Our target is the BRCT domain of cell fusion protein cfr1 from Schizosaccharomyces pombe.

Here is its sequence: LRMIDLTGIQVCVGNMVPNEMEALQKCIERIHARPIQTSVRIDTTHFICSSTGGPEYEKAKAANIPILGLDYLLKCESEGRLVNVSGFYI

And here is the minibinder we start from: MPSPEDQRIIRIIRIIIRILQRMLRRLERAYEEYEEQGGEEDEEAWILYMQIRNIIRFPIDFLRDIDYRLQ

Modelled complex:
């Protein structure tokens, strides 16, 4: 069992529909990841959004932070590991 | 149980990951020193550092997924 690999996840959230935002918060709590950020920082590992756009989206894009849908984190949780980001880009 | 050929591939993958992780740590250390020397307000350097760091992390994550799939 290797669930601890997920505690290093540091999400910054972008444009999120309310249902997905609720699911994201619950997923973060279940995997014991760090609290969700609203601004991109040096320790941001992933940017999660429902749709593109906004200043923090542009900052994440400029910084080569992977920009992904919520399904990425759900997949990581389901498998208990950090999975490849391919196929989850927004 | 991986085949003998898959075991060889796994060994090579793990060597490559170790090399990339060393590069990443050296980059992180260099950026920390730049910040300590008064570079903390340099947004262009921050973005460049993040770009390079994430370029190095992508192949590490990719190779870890292959390692997992070969088990």
């Amino acid at each position: 069992l290797r669930m601890i690999d997920l505690t290093g996840i540091q999400v910054c959230v972008g444009n999120m529909v309310p249902n997905e935002m609720e699911a994201l918060q619950k997923c973060i709590e279940r995997i014991h990841a760090r609290p969700i950020q609203t601004s991109v920082r040096i320790d941001t590992t992933h940017f999660i959004c429902s749709s593109t756009g906004g200043p923090e989206y542009e900052k994440a894009k400029a910084a080569n932070i992977p920009i992904l849908g919520l399904d990425y984190l759900l997949k990581c949780e389901s498998e208990g590991r950090l999975v490849n980001v391919s196929g989850f880009y927004i | 149980m991986p085949s003998p050929e898959d075991q060889r591939i796994i060994r090579i993958i793990r060597i490559i990951i170790r090399i990339l992780q060393r590069m990443l740590r050296r980059l992180e250390r260099a950026y920390e020193e730049y910040e300590e020397q008064g570079g903390e307000e340099d947004e262009e350097a921050w973005i460049l550092y993040m770009q390079i760091r994430n370029i190095i992390r992508f192949p590490i994550d990719f190779l870890r997924d292959i390692d997992y799939r070969l088990q």

Every structure and binding outcome that follows is a computed prediction, and none comes from an experiment.

We begin by changing tryptophan 46 to phenylalanine in the binder's second helix, and the variant is predicted to bind more strongly than the starting design. Either ring rests against the target's Arg41, Ile42 and Lys59, but now the binder's Glu43 also forms a salt bridge with that lysine. Perhaps the smaller ring leaves room for the charges to meet. This variant becomes the parent, the best design so far, on which we build.

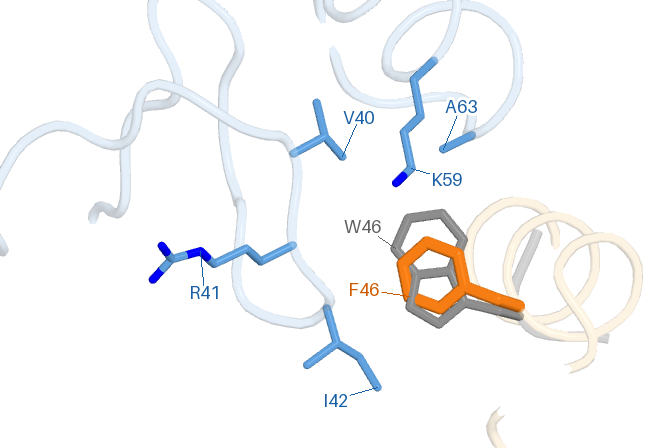
Tryptophan 46 to phenylalanine beside target Arg41, Ile42 and Lys59, with the old side chain gray, the new one orange and the target's residues blue. In every panel, a dashed line is a polar contact in that particular model; a bond that most other predictions lack is treated as absent in the text.

Along the same helix, we change methionine 50 to leucine and aspartate 61 to tyrosine. Predicted affinity falls far below the parent's. Met50 lies against the target's Ile42, Ala63 and Ile65, while Asp61 has no lasting partner. A branched leucine may fit that hydrophobic patch less well than a flexible methionine, but the variant cannot be placed reliably, and this pair does not tell us which substitution is responsible.

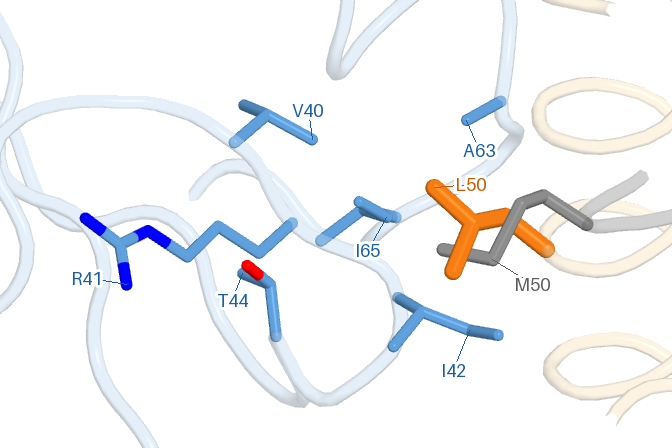
Methionine 50 to leucine, with target Ile42, Ala63 and Ile65.

Now take methionine 50 to aspartate with glutamine 51 to phenylalanine. The computed interaction loses a great deal of strength, and no clear binding arrangement emerges. In the parent, Gln51 hydrogen bonds to the backbone of target Ala62 and touches Ala63 and Asn64. Phenylalanine's side chain cannot make that bond, and aspartate brings a charge to Met50's hydrophobic patch, so either could be costly.

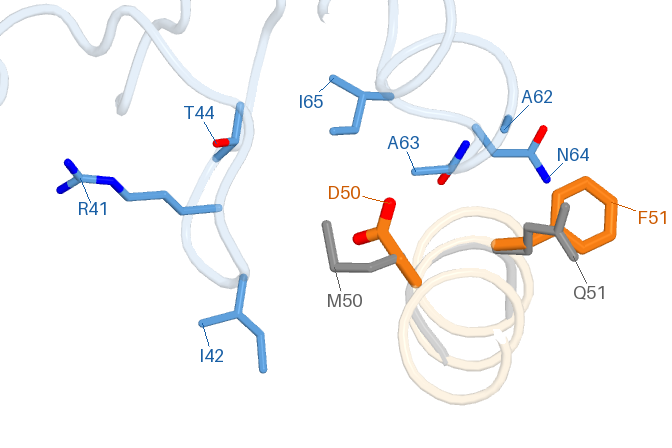
Methionine 50 to aspartate and glutamine 51 to phenylalanine, laid onto the parent's pose near target Ile42, Ala62, Ala63 and Asn64.

Next is glutamate 43 to leucine, which the modelling suggests loosens binding sharply. Leucine cannot keep the salt bridge to target Lys59, and the binder's position becomes uncertain. Since this substitution comes alone, we can infer that the charge pair matters to this parent.

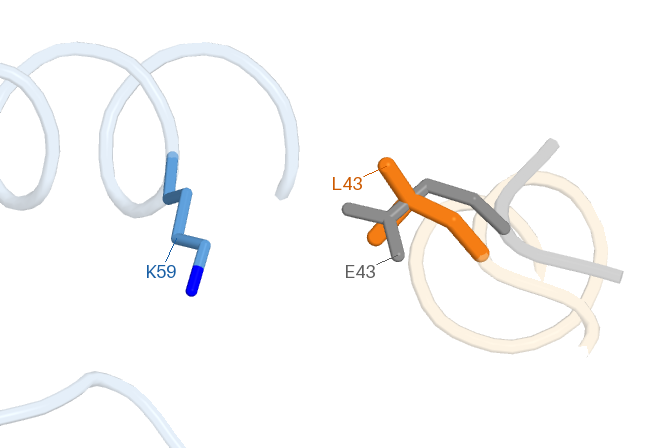
Glutamate 43 to leucine, with target Lys59.

With aspartate 61 to tyrosine by itself, predicted recognition of the target is much poorer. Asp61 has no stable contact to lose, and the variant yields no dependable complex, so the contacts do not explain the drop. We do learn that this substitution can hurt without any change at binder position 50.

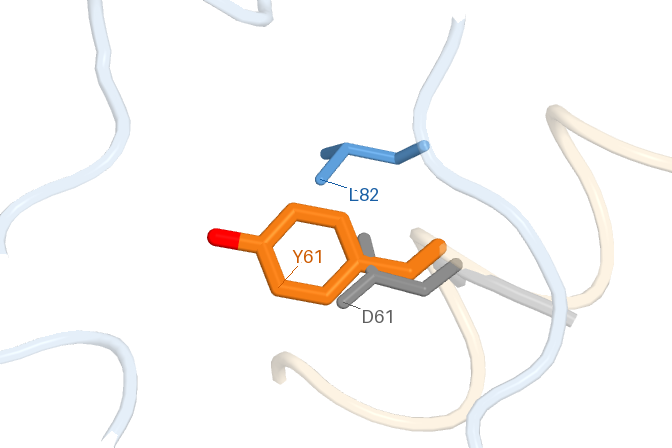
Aspartate 61 to tyrosine, with target Leu82.

Now pair arginine 57 to leucine with aspartate 61 to tyrosine. The predicted consequence for complex formation is a gain. Neither old side chain holds on to the target, whereas Leu57 meets target Thr45 and Tyr61 lies against target His46 and Leu82. The binder's Phe58 reaches His46 as well.

Only position 57 separates this variant from the previous one. Plausibly, replacing the long, charged arginine lets the neighbouring rings settle onto the target, though we have not seen what leucine does alone. Both substitutions go into the new parent.

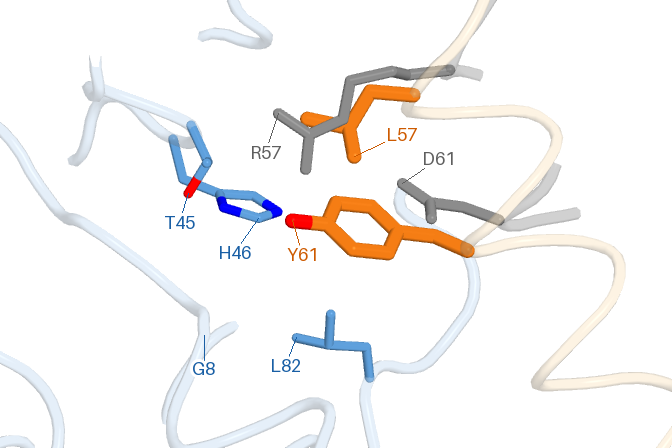
Arginine 57 to leucine and aspartate 61 to tyrosine, with target Thr45, His46 and Leu82.

From there we change methionine 50 to leucine and phenylalanine 58 to leucine. This variant is expected to bind far less strongly than the parent. Position 50 keeps target Ile42 and Ala63 but loses Ile65, and position 58 keeps target Pro66 but loses His46. Elsewhere, binder Ile47 replaces Phe46 against target Lys59, and binder Gln51 slips off target Asn64. Both leucines seem to lack the reach of the residues they replace.

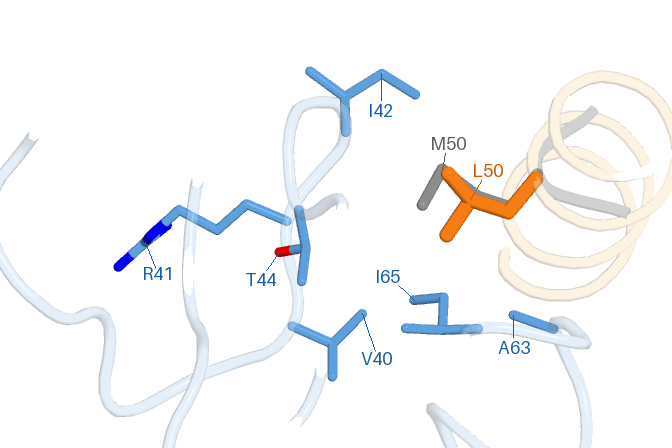
Methionine 50 to leucine, among target Ile42, Ala63 and Ile65.

For isoleucine 47 to glutamine with phenylalanine 58 to alanine, computed affinity is greatly diminished. The parent's Ile47 covers target Ala62 and Ala63, and its Phe58 covers target His46 and Pro66. We have no trustworthy structure of the new complex, but a polar amide at one site and a mere methyl group at the other probably sacrifice hydrophobic packing.

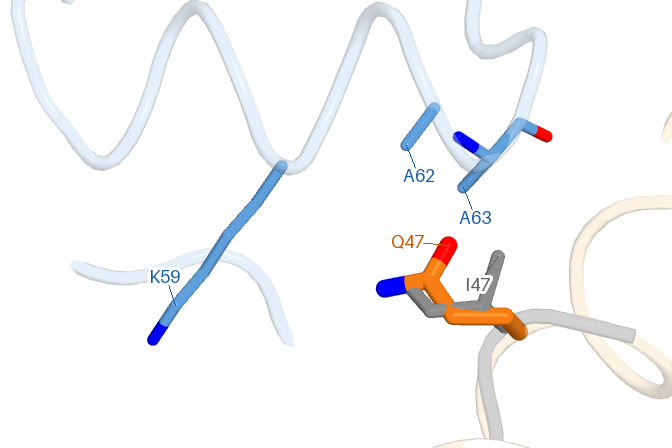
Isoleucine 47 to glutamine, with target Lys59, Ala62 and Ala63.

When we change arginine 53 to serine, the modelled interaction weakens severely. Arg53 hydrogen bonds to the target's backbone at Ile42 and Thr44, and without it the binder finds no well-defined position. Serine can form hydrogen bonds too, but it is probably too short to reach that loop.

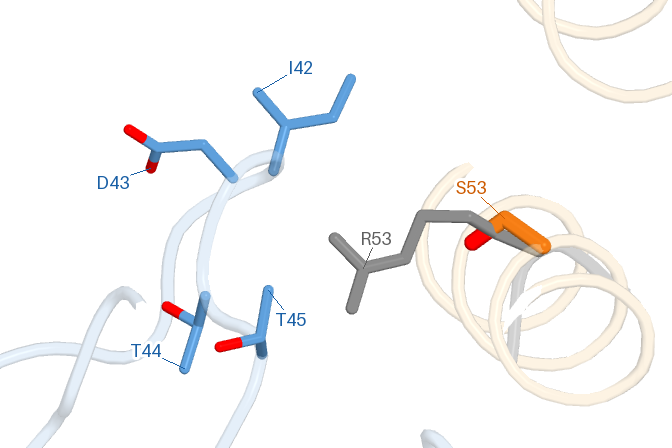
Arginine 53 to serine, laid onto the parent's pose beside target Ile42, Asp43, Thr44 and Thr45.

Consider leucine 57 to arginine with phenylalanine 58 to glutamine. The modelled complex points to much looser binding. Where Leu57 sits against target Thr45, arginine only grazes Thr44 and Thr45. Gln58 holds neither of the ring's target partners, His46 and Pro66. Binder Tyr61 also leaves His46, and binder Phe46 leaves target Lys59. This stretch appears to prefer nonpolar side chains, though we cannot separate the two effects.

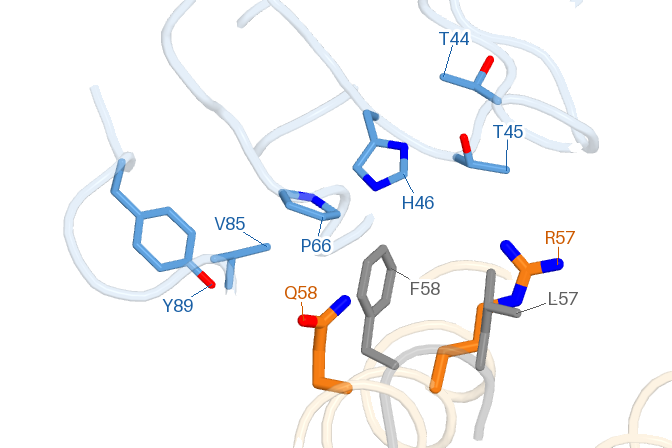
Leucine 57 to arginine and phenylalanine 58 to glutamine, with target Thr44, Thr45, His46 and Pro66.

With phenylalanine 58 to leucine alone, recognition is predicted to be far poorer. Leucine gives up target His46 and Pro66 and merely brushes Tyr89. Binder Tyr61 loses His46 too, and binder Arg53 loses its bond to the backbone of target Ile42. So being hydrophobic is apparently not enough: the broad, flat ring may help hold its neighbours in register.

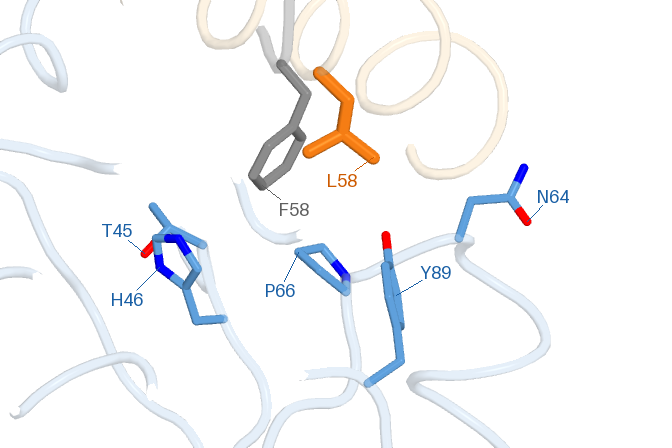
Phenylalanine 58 to leucine, with target His46, Pro66 and Tyr89.

Combining leucine 57 to arginine with phenylalanine 58 to leucine gives a large predicted loss in complex formation. Packing against target Thr45, His46 and Pro66 gives way to glancing contact with Thr45 and Tyr89. The binder's Phe46, Ile47 and Tyr61 also part from target Lys59, Ala63 and His46, respectively. Since Leu58 is already so costly alone, the arginine's share is unclear.

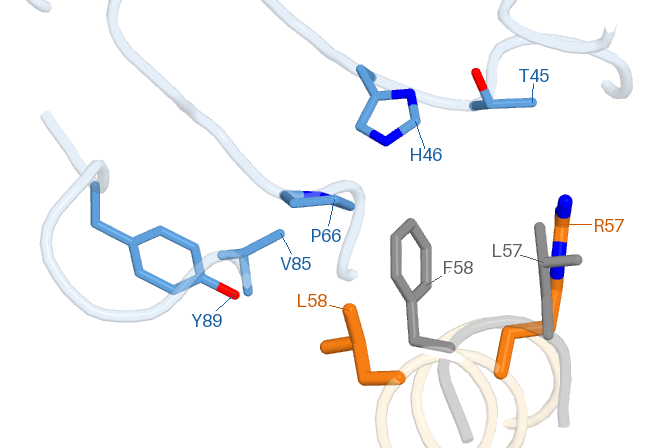
Leucine 57 to arginine and phenylalanine 58 to leucine, with target Thr45, His46, Pro66 and Tyr89.

We turn to glutamate 43 to tyrosine with asparagine 54 to leucine, a variant computed to bind much less strongly. In this parent, Glu43 only skims target Lys59, while Asn54 hydrogen bonds to the backbone of target Ala63 and Asn64. Leucine cannot replace those bonds, and tyrosine removes a complementary charge. Either may contribute, but the new complex is too uncertain to inspect.

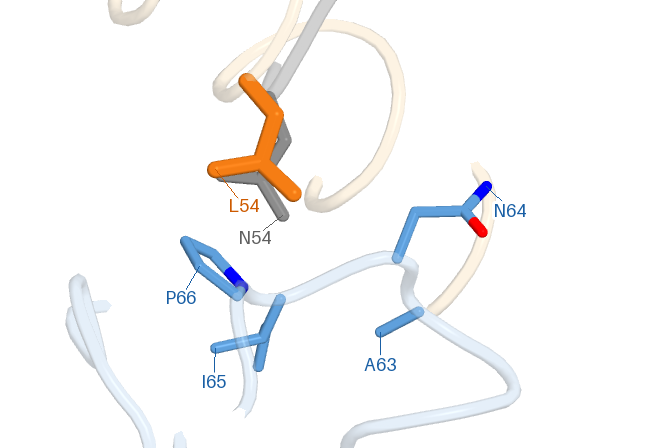
Asparagine 54 to leucine, with target Ala63, Asn64, Ile65 and Pro66.

For isoleucine 47 to arginine with arginine 64 to lysine, predicted affinity drops steeply, and the binder has no convincing placement. The first substitution puts a long, charged side chain where isoleucine covers target Ala62 and Ala63. The second keeps a positive charge but shortens the residue that forms a salt bridge with target Asp5. The first looks more disruptive chemically, although neither is tested alone.

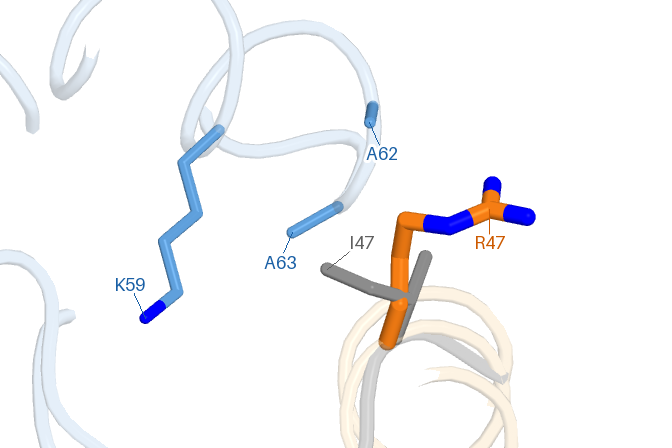
Isoleucine 47 to arginine, laid onto the parent's pose near target Lys59, Ala62 and Ala63.

Now take phenylalanine 62 to tyrosine with isoleucine 66 to leucine. The computed interaction gains strength over the parent's. Either ring at position 62 only brushes target Asn84, and position 66 makes no persistent contact before or after. The contacts do not explain the gain, and neither substitution can claim it alone. We carry both forward in the new parent.

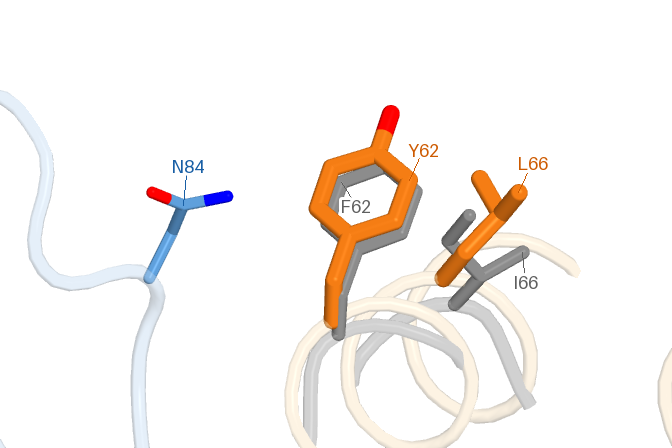
Phenylalanine 62 to tyrosine and isoleucine 66 to leucine, with target Asn84.

Next comes leucine 48 to alanine with phenylalanine 58 to leucine, and the modelled complex suggests looser binding. Position 48 has no regular target partner in either form. Leu58 keeps target Pro66 but loses His46, while binder Arg53 and Asn54 lose their bonds to the backbone of target Ile42 and Asn64, respectively. This resembles Leu58 on its own, so the missing ring is the likelier cause.

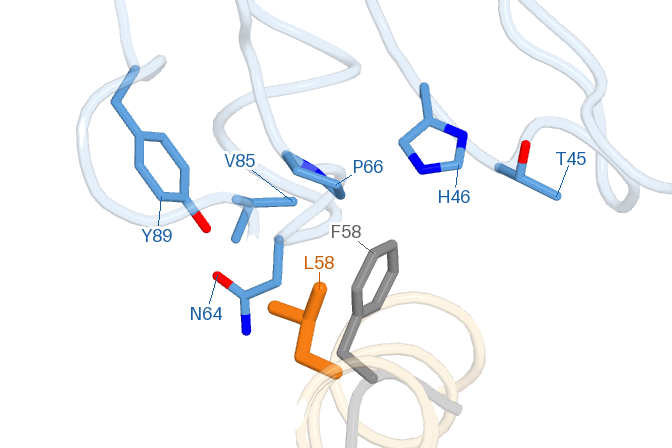
Phenylalanine 58 to leucine, with target His46, Asn64 and Pro66.

With phenylalanine 58 to leucine and arginine 64 to asparagine, predicted recognition is much poorer. Leu58 leaves target His46 and only grazes Pro66 and Tyr89. Binder position 64 trades a faint contact with target Asp5 for packing against Ile4, and binder Leu57 picks up target Met3. These additions apparently cannot offset the losses, which include binder Ile47's contact with target Ala63 and binder Arg53's bond to target Ile42.

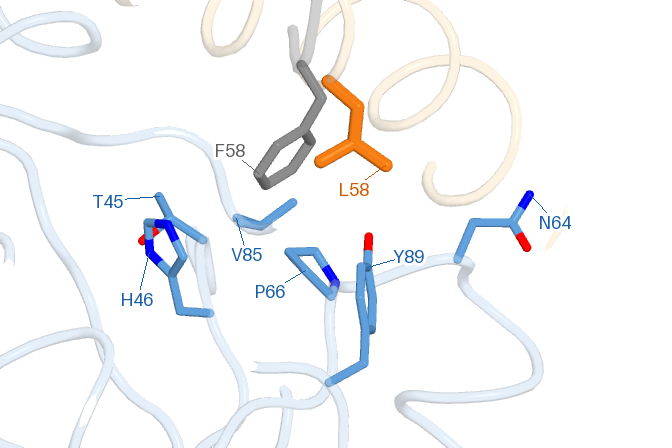
Phenylalanine 58 to leucine, near target His46, Pro66 and Tyr89.

Changing tyrosine 68 to aspartate brings a predicted loss in complex formation. Tyrosine lies against target Arg81, whereas aspartate hardly reaches it, and the binder's Arg69 now presses against that arginine. We might expect an acid to pair well here, but the ring's broad surface seems more useful, and crowding positive charges together may add a penalty. We keep the parent.

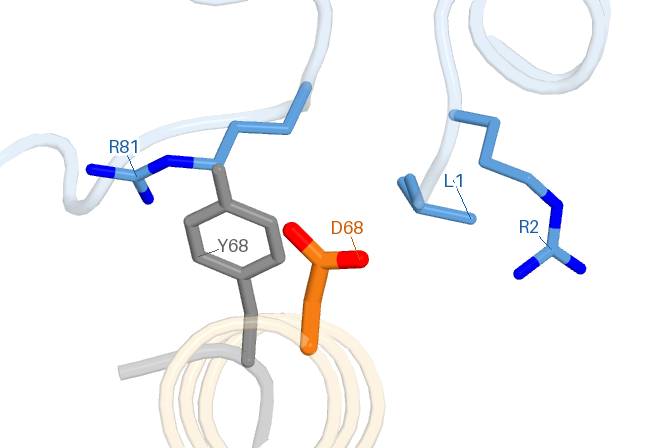
Tyrosine 68 to aspartate, with target Leu1, Arg2 and Arg81.

That parent is our best design overall, and it is predicted to bind far better than the starting design, with a confidently modelled interface. It carries tryptophan 46 to phenylalanine, arginine 57 to leucine, aspartate 61 to tyrosine, phenylalanine 62 to tyrosine and isoleucine 66 to leucine, all in the second helix.

Here is its sequence: MPSPEDQRIIRIIRIIIRILQRMLRRLERAYEEYEEQGGEEDEEAFILYMQIRNIILFPIYYLRDLDYRLQ

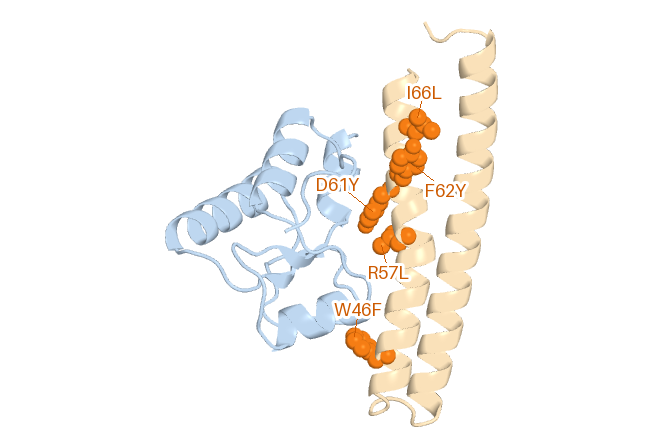
The whole final complex, with the target pale blue, the binder pale orange and the side chains that differ from the start as orange spheres.

So what does this target want? The predictions favor a helix that lays hydrophobic side chains across two patches. On the first, around target Ile42, Lys59, Ala62, Ala63 and Ile65, they favor phenylalanine over tryptophan at binder position 46, alongside Ile47 and Met50, with the untested Tyr31 and Tyr49 adding cover. On the second, formed by target Thr45, His46, Pro66 and Leu82, they favor the binder's Leu57, Phe58 and Tyr61 as a set.

They also favor polar side chains that reach their partners: binder Arg53 to the target's backbone, accompanied by Gln51 and Asn54, and binder Glu43 to target Lys59. Beside target Arg81, which already pairs with binder Asp65, they prefer tyrosine to aspartate at position 68. The binder's Tyr62 and Leu66 are favored together, for reasons we cannot see.

The predictions argue against removing the ring at binder position 58, shortening Arg53, replacing Glu43 with a hydrophobic residue, or introducing Tyr61 while Arg57 remains. Polar or charged residues at positions 47 and 50 look unfavorable too, though that evidence comes only from paired substitutions.